# Mutating a nanobody against a DIX domain

The nanobody covered a patch of β-strands and adjoining loops on a DIX domain-containing protein, where aromatic and aliphatic side chains lay among charged ones.

Target sequence: MGSETEVTYFFCGEEIPYRRRMKTHSLTLGHFKEQLRKKGHYRYYFKRASDEFQCGAVFEEVLDDSSVLPRYQGKILGKVERMD

Starting nanobody: QVQLVESGGGSVQAGGSLRLSCAASGTLSSYYAVGWFRQAPGKEREGVAALIVRNGKTYYADSVKGRFTVSLDNAKNTVYLQMNSLKPEDTALYYCAAWRGFPDSNEIVVGNRYWGQGTQVTVSA

Every structure and binding effect described here was computed, not measured. Residues were numbered sequentially along each chain, without an antibody numbering scheme.

At the start, the binder's CDR3 lay along the target strand bearing V58 to E61, pairing with its backbone and reaching across to target Y45 and K79. CDR2 rested against target F53 in a neighboring loop. Each step mutated the binder and was compared with the template, the best design up to that point.

## Step 1: A50V and N112E

Binder A50, in CDR2, leaned on target F53, while N112, in CDR3, only grazed target E61 and L63. The double mutant ranked higher and became the template.

V50 kept the F53 contact, and E112 rested against L63 and made a hydrogen bond to E61 involving the backbone. Fuller packing at either site could explain the gain, but their contributions were not separated.

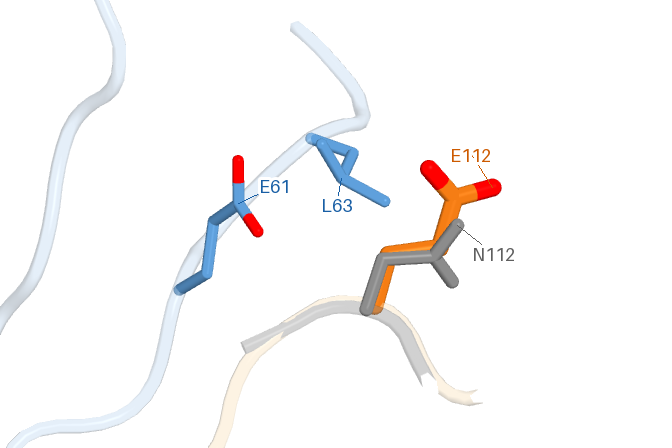
N112E beside target E61 and L63, with the old side chain in gray, the new one in orange and target residues in blue. Here and below, any dashes link polar atoms that lie close in one sampled model; some don't hold up in repeat predictions, and the text doesn't count them.

## Step 2: V109A and V110K

In CDR3, V109 touched target Y45, and V110 lay against target V58 while forming backbone hydrogen bonds with F59 and E61. Replacing both was predicted to be strongly deleterious.

No reliable binding mode emerged. Valine suits an extended strand, so the mutations may have weakened the backbone pairing as well as the hydrophobic packing.

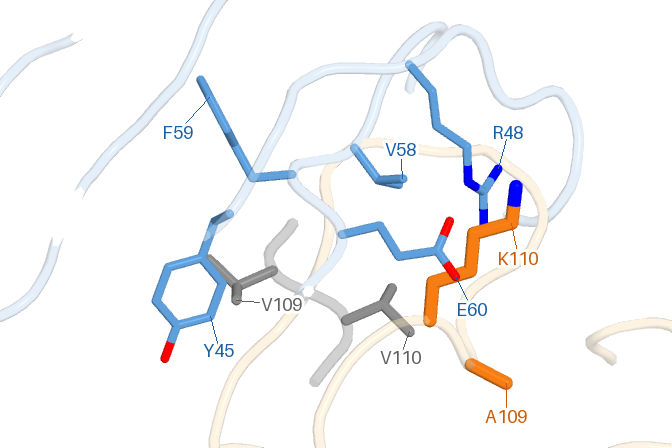
V109A and V110K, overlaid on the earlier pose, with target Y45, R48, V58, F59 and E60.

## Step 3: G111S and R113D

Further along CDR3, G111 brushed target E61, and R113 had no lasting partner on the target. This variant ranked far lower.

It could not be placed with confidence, which such sparse contacts did not explain. The loop may have needed glycine's flexibility, or the aspartate may have been unwelcome near the target's glutamates.

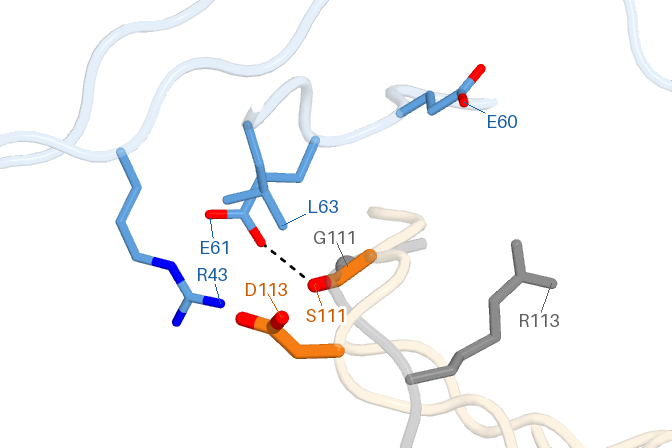
G111S and R113D with target R43, E60, E61 and L63.

## Step 4: I108M

Binder I108 sat among target F53, C55 and V58, its backbone hydrogen-bonded to target F59. Methionine was predicted to be beneficial and was carried forward.

M108 retained F53, C55 and the backbone bond but gave up V58, while binder Y59 gained a contact with target C55. The flexible, unbranched side chain perhaps let the target loop settle closer to CDR2.

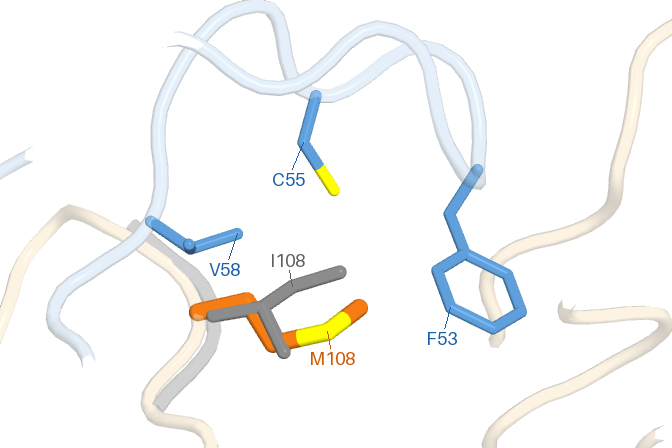
I108M among target F53, C55 and V58.

## Step 5: G101P and V110D

G101, in CDR3, lightly touched target Y45 and E81, and V110 held the strand pairing beside target V58. Together the mutations ranked far below the template.

The complex had no dependable pose. Proline restricts the backbone, and aspartate is a poor strand former that would put charge on a hydrophobic contact, so either could have been responsible.

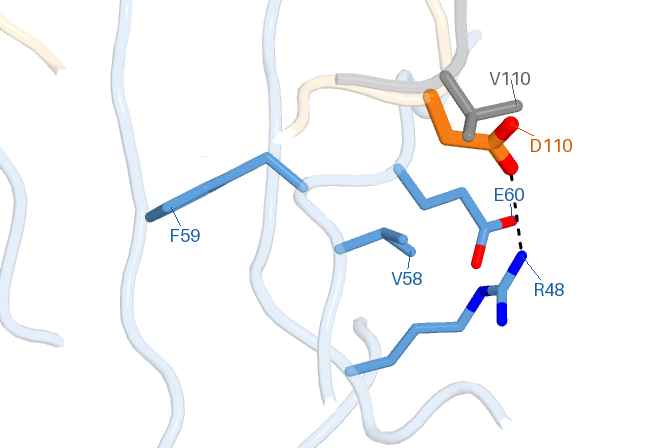
V110D near target R48, V58, F59 and E60.

## Step 6: G101H and F102M

This step changed G101, at the edge of target Y45 and E81, along with F102, whose ring nestled among target C12, Y45, F59 and K79. The predicted effect was severely deleterious.

The variant's placement was uncertain. Histidine may have crowded the loop, and methionine lacked the flat face that phenylalanine offered the target's aromatics.

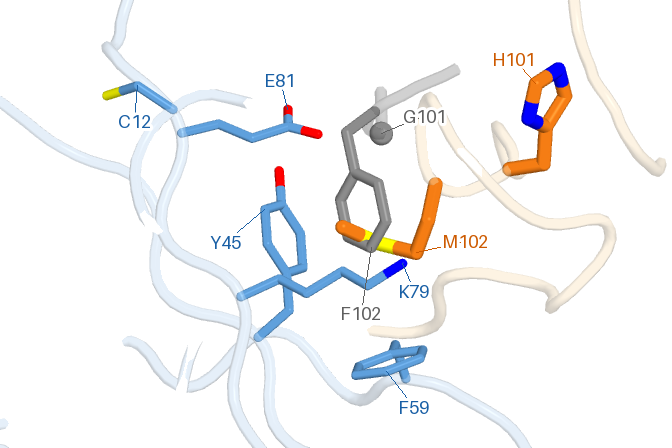
G101H and F102M with target C12, Y45, F59, K79 and E81.

## Step 7: G101F

Here G101, with its marginal contacts to target Y45 and E81, was mutated alone. Phenylalanine ranked much lower.

No convincing pose was found, although an aromatic ring might seem a natural partner for Y45. The position probably lacked room for it, or required a backbone conformation that favors glycine.

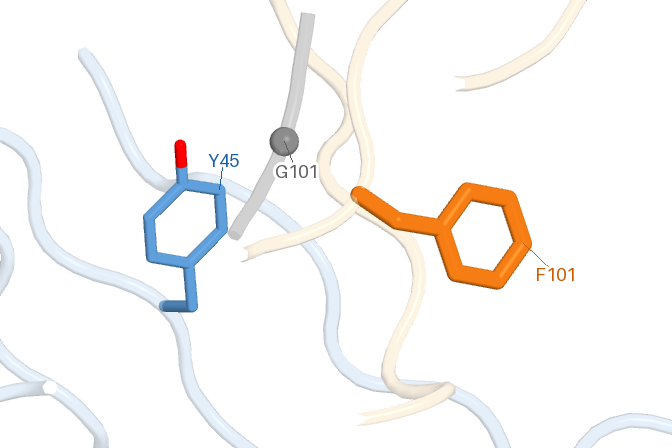
G101F, overlaid on the earlier pose, beside target Y45.

## Step 8: R100S

Binder R100, in CDR3, placed its positive charge close to target R43. Shortening it to serine was predicted to be highly deleterious.

The nanobody no longer docked reliably, so removing a like-charge pair was not sufficient. Arginine's long side chain may have provided bulk that supported the loop or the interface.

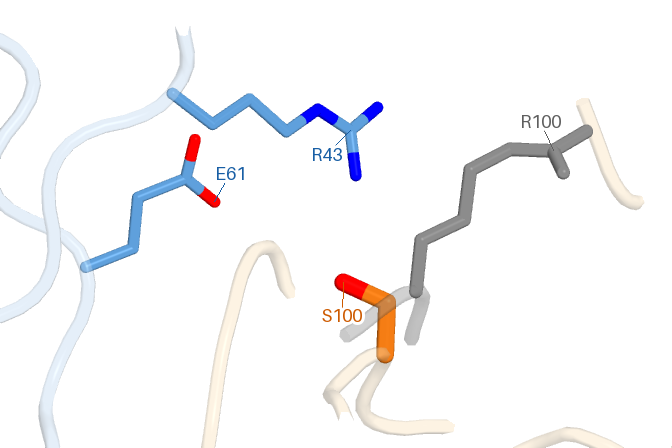
R100S with target R43 and E61.

## Step 9: G101T and S105I

Both CDR3 residues had only glancing contacts, G101 with target Y45 and E81, and S105 with target F59. The pair ranked far lower.

No trustworthy complex resulted. Another poorly tolerated substitution at binder position 101 fitted a need for glycine, though S105I could also have contributed.

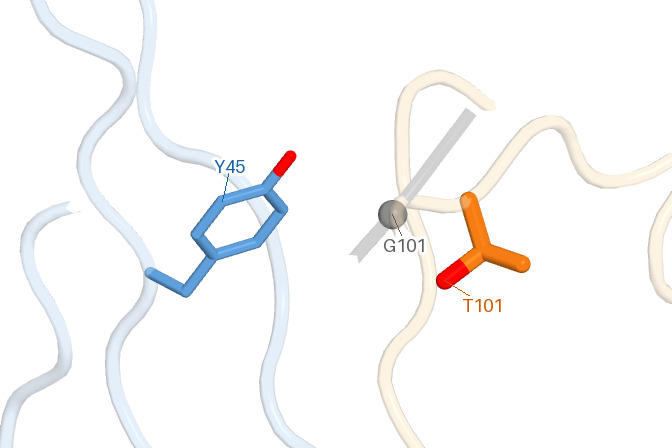
G101T next to target Y45.

## Step 10: V50Y and G101F

Aromatic rings replaced binder V50, which touched target F53, and G101, which skimmed target Y45 and E81. The prediction was strongly deleterious.

The binding mode was again unresolved. G101F had done this alone, so the result said little about tyrosine except that it offered no rescue.

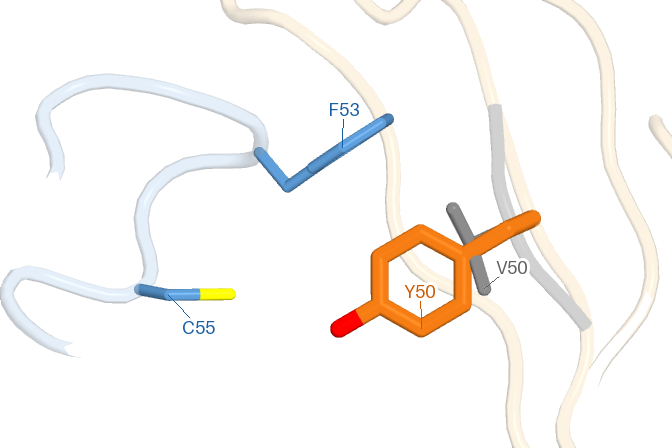
V50Y, overlaid on the earlier pose, with target F53 and C55.

## Step 11: F102N

Asparagine replaced the binder ring that lay against target C12, Y45, F59 and K79. It ranked far beneath the template.

The variant had no well-defined pose. A small polar amide was probably unable to cover this largely nonpolar patch.

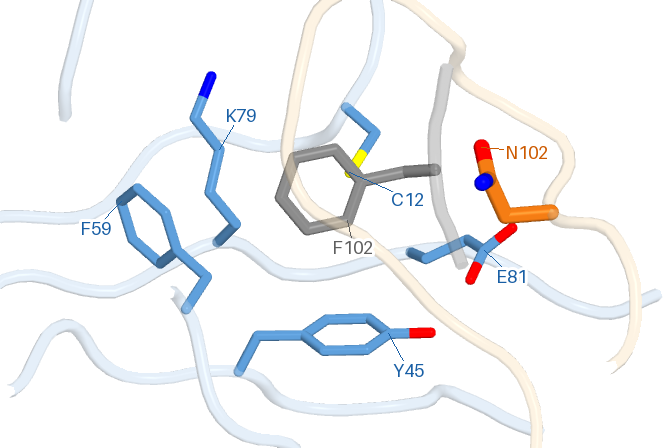
F102N, overlaid on the earlier pose, with target C12, Y45, F59, K79 and E81.

## Step 12: F102V

The same phenylalanine, between target C12, Y45, F59 and K79, became valine. This mutation ranked lower.

V102 still reached C12, Y45 and K79, but not F59. Elsewhere, binder M108 picked up target V58, and binder E107 stopped packing against target K47. A hydrophobic side chain apparently preserved the pose, while the full ring was needed to span the patch.

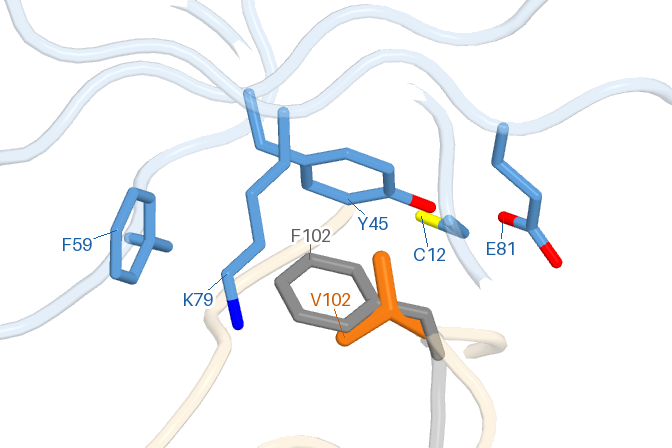
F102V among target C12, Y45, F59, K79 and E81.

## Step 13: V50T and G111K

Binder V50 rested on target F53, and G111 made slight contact with target E61. The combination was predicted to be deleterious.

The nanobody shifted. T50 kept F53 and hydrogen-bonded to the backbone of target E52, but K111 ended up near the like-charged target R43. Binder F37 and W99 gained contacts around target E52, while binder G47, Y59 and D62 lost theirs with target E52, C55 and Q54, respectively. Charge repulsion or loss of glycine may have prompted the move.

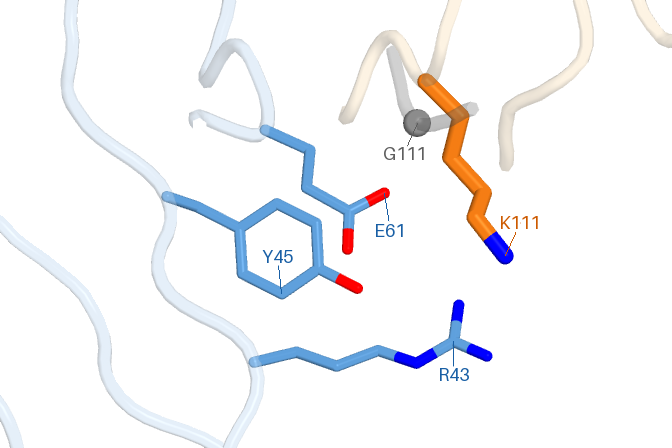
G111K with target R43, Y45 and E61.

## Step 14: E107L and V110N

In CDR3, E107 formed a salt bridge with target K47 and lay against K47 and F59, while V110 covered target V58 and paired with the target backbone. The mutant ranked much lower.

Its pose could not be established. The lost salt bridge was one possible cause, but this was also another variant that put a polar residue in place of V110.

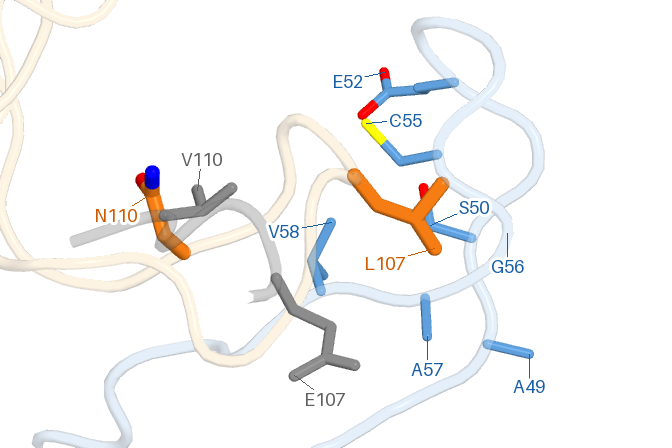
E107L and V110N, overlaid on the earlier pose, with target A49, S50, E52 and C55 to V58.

## Step 15: V50Y and F102K

V50 contacted target F53, and F102 occupied the patch formed by target C12, Y45, F59 and K79. Mutating both was predicted to be very deleterious.

In a displaced pose, Y50 still met F53, but K102 traded the ring's packing for a salt bridge with target E81. Binder Y59 lost target F53 and C55, and binder W99 moved onto F53. The new ion pair apparently could not offset the lost packing, though the bulkier Y50 may have shared the blame.

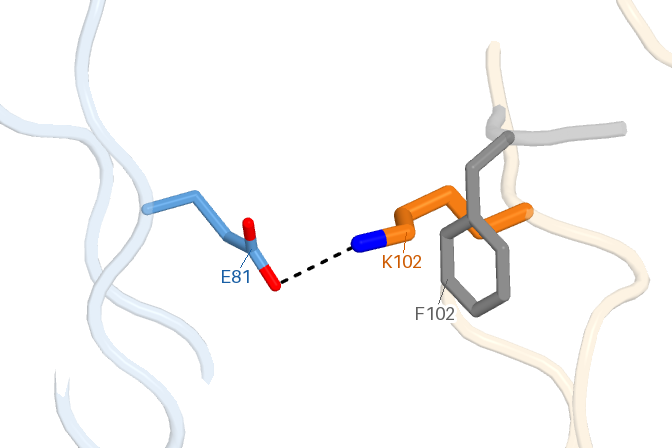
F102K and target E81, with the old binder overlaid on the new pose.

## Step 16: G101R

Arginine replaced G101, which lay just within reach of target Y45 and the acidic E81. The variant ranked far lower.

R101 found no stable partner, not even E81, and the nanobody moved. Binder I52 and W99 met target F53, while several hydrogen bonds to that target loop disappeared. This again suggested that glycine was needed for the shape or fit of CDR3.

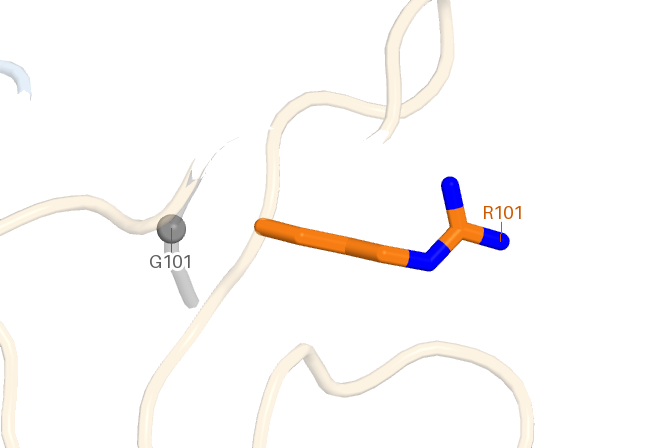
G101R, with the old binder overlaid on the new pose and no target residue close enough to draw.

## Step 17: R100Y and E107I

Binder R100 faced the like-charged target R43, and E107 touched target F59 and formed a salt bridge with K47. This pair ranked far higher and became the template.

Y100 packed against R43, and I107 spread over K47, A57, V58 and F59. Binder F102 exchanged target C12 for E81, and binder G47 lost its hydrogen bond to target E52. Tyrosine plausibly removed repulsion while keeping the bulk that serine lacked, and broader nonpolar contact may have compensated for the salt bridge. Neither mutation was tested alone.

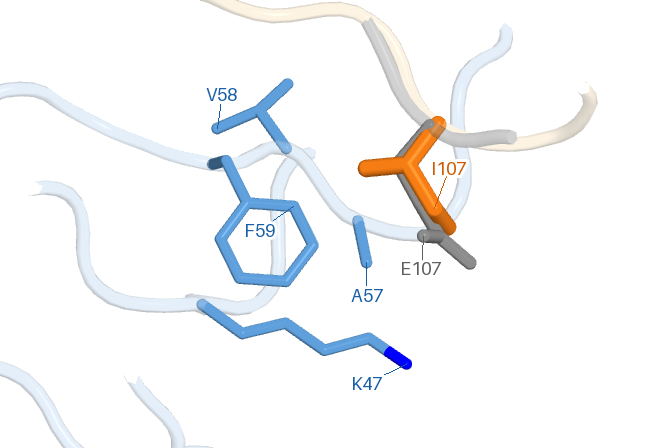
E107I against target K47, A57, V58 and F59.

## Step 18: G111K

On the new template, lysine alone replaced G111, which had only a faint contact with target E61. It was predicted to be strongly deleterious.

No credible pose remained. Serine and lysine had now both appeared in lower-ranked variants, consistent with a need for glycine here. Proximity to target R43 may have added a penalty for lysine.

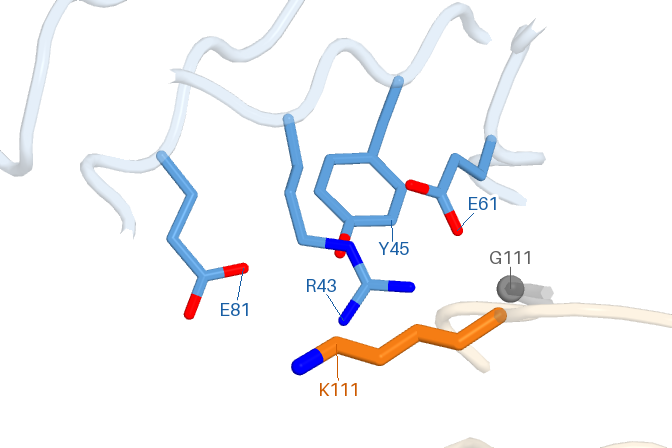
G111K with target R43, Y45, E61 and E81.

## The resulting design

The best design came from step 17 and carried A50V, R100Y, E107I, I108M and N112E. It ranked far higher than the starting nanobody, with a confidently predicted interface.

Final sequence: QVQLVESGGGSVQAGGSLRLSCAASGTLSSYYAVGWFRQAPGKEREGVAVLIVRNGKTYYADSVKGRFTVSLDNAKNTVYLQMNSLKPEDTALYYCAAWYGFPDSNIMVVGERYWGQGTQVTVSA

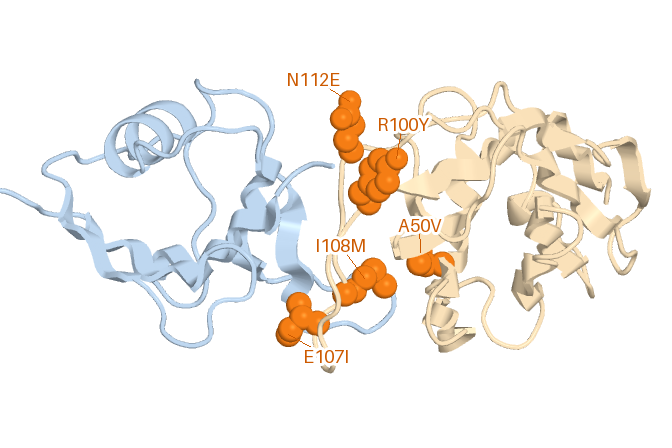
The whole final complex, with the target in pale blue, the binder in pale orange and side chains that differ from the start as orange spheres.

## What the predictions favored on this target

The predictions favored a CDR3 that paired its backbone with target F59 and E61 and covered the surrounding surface with hydrophobic side chains. Binder F102 was preferred for spanning target Y45, F59 and K79, and methionine at 108 for meeting target F53 and C55. V109 and V110 lay on target Y45 and V58, although they were only ever changed alongside another mutation.

Near target R43 and K47, the favored combination was a large neutral aromatic at binder position 100 and a branched aliphatic residue at 107. Around the edges, binder V50 and Y59 held target F53, and binder E112 rested on target L63 despite the nearby charge of E61. Framework D62 and K65 hydrogen-bonded to target Q54, and binder D104 formed a salt bridge with target K79, though none of these three was mutated.

The predictions argued against replacing binder G101 or G111, however little they touched the target. They also disfavored serine at 100, smaller or polar residues at 102, and variants with polar or charged side chains at 110.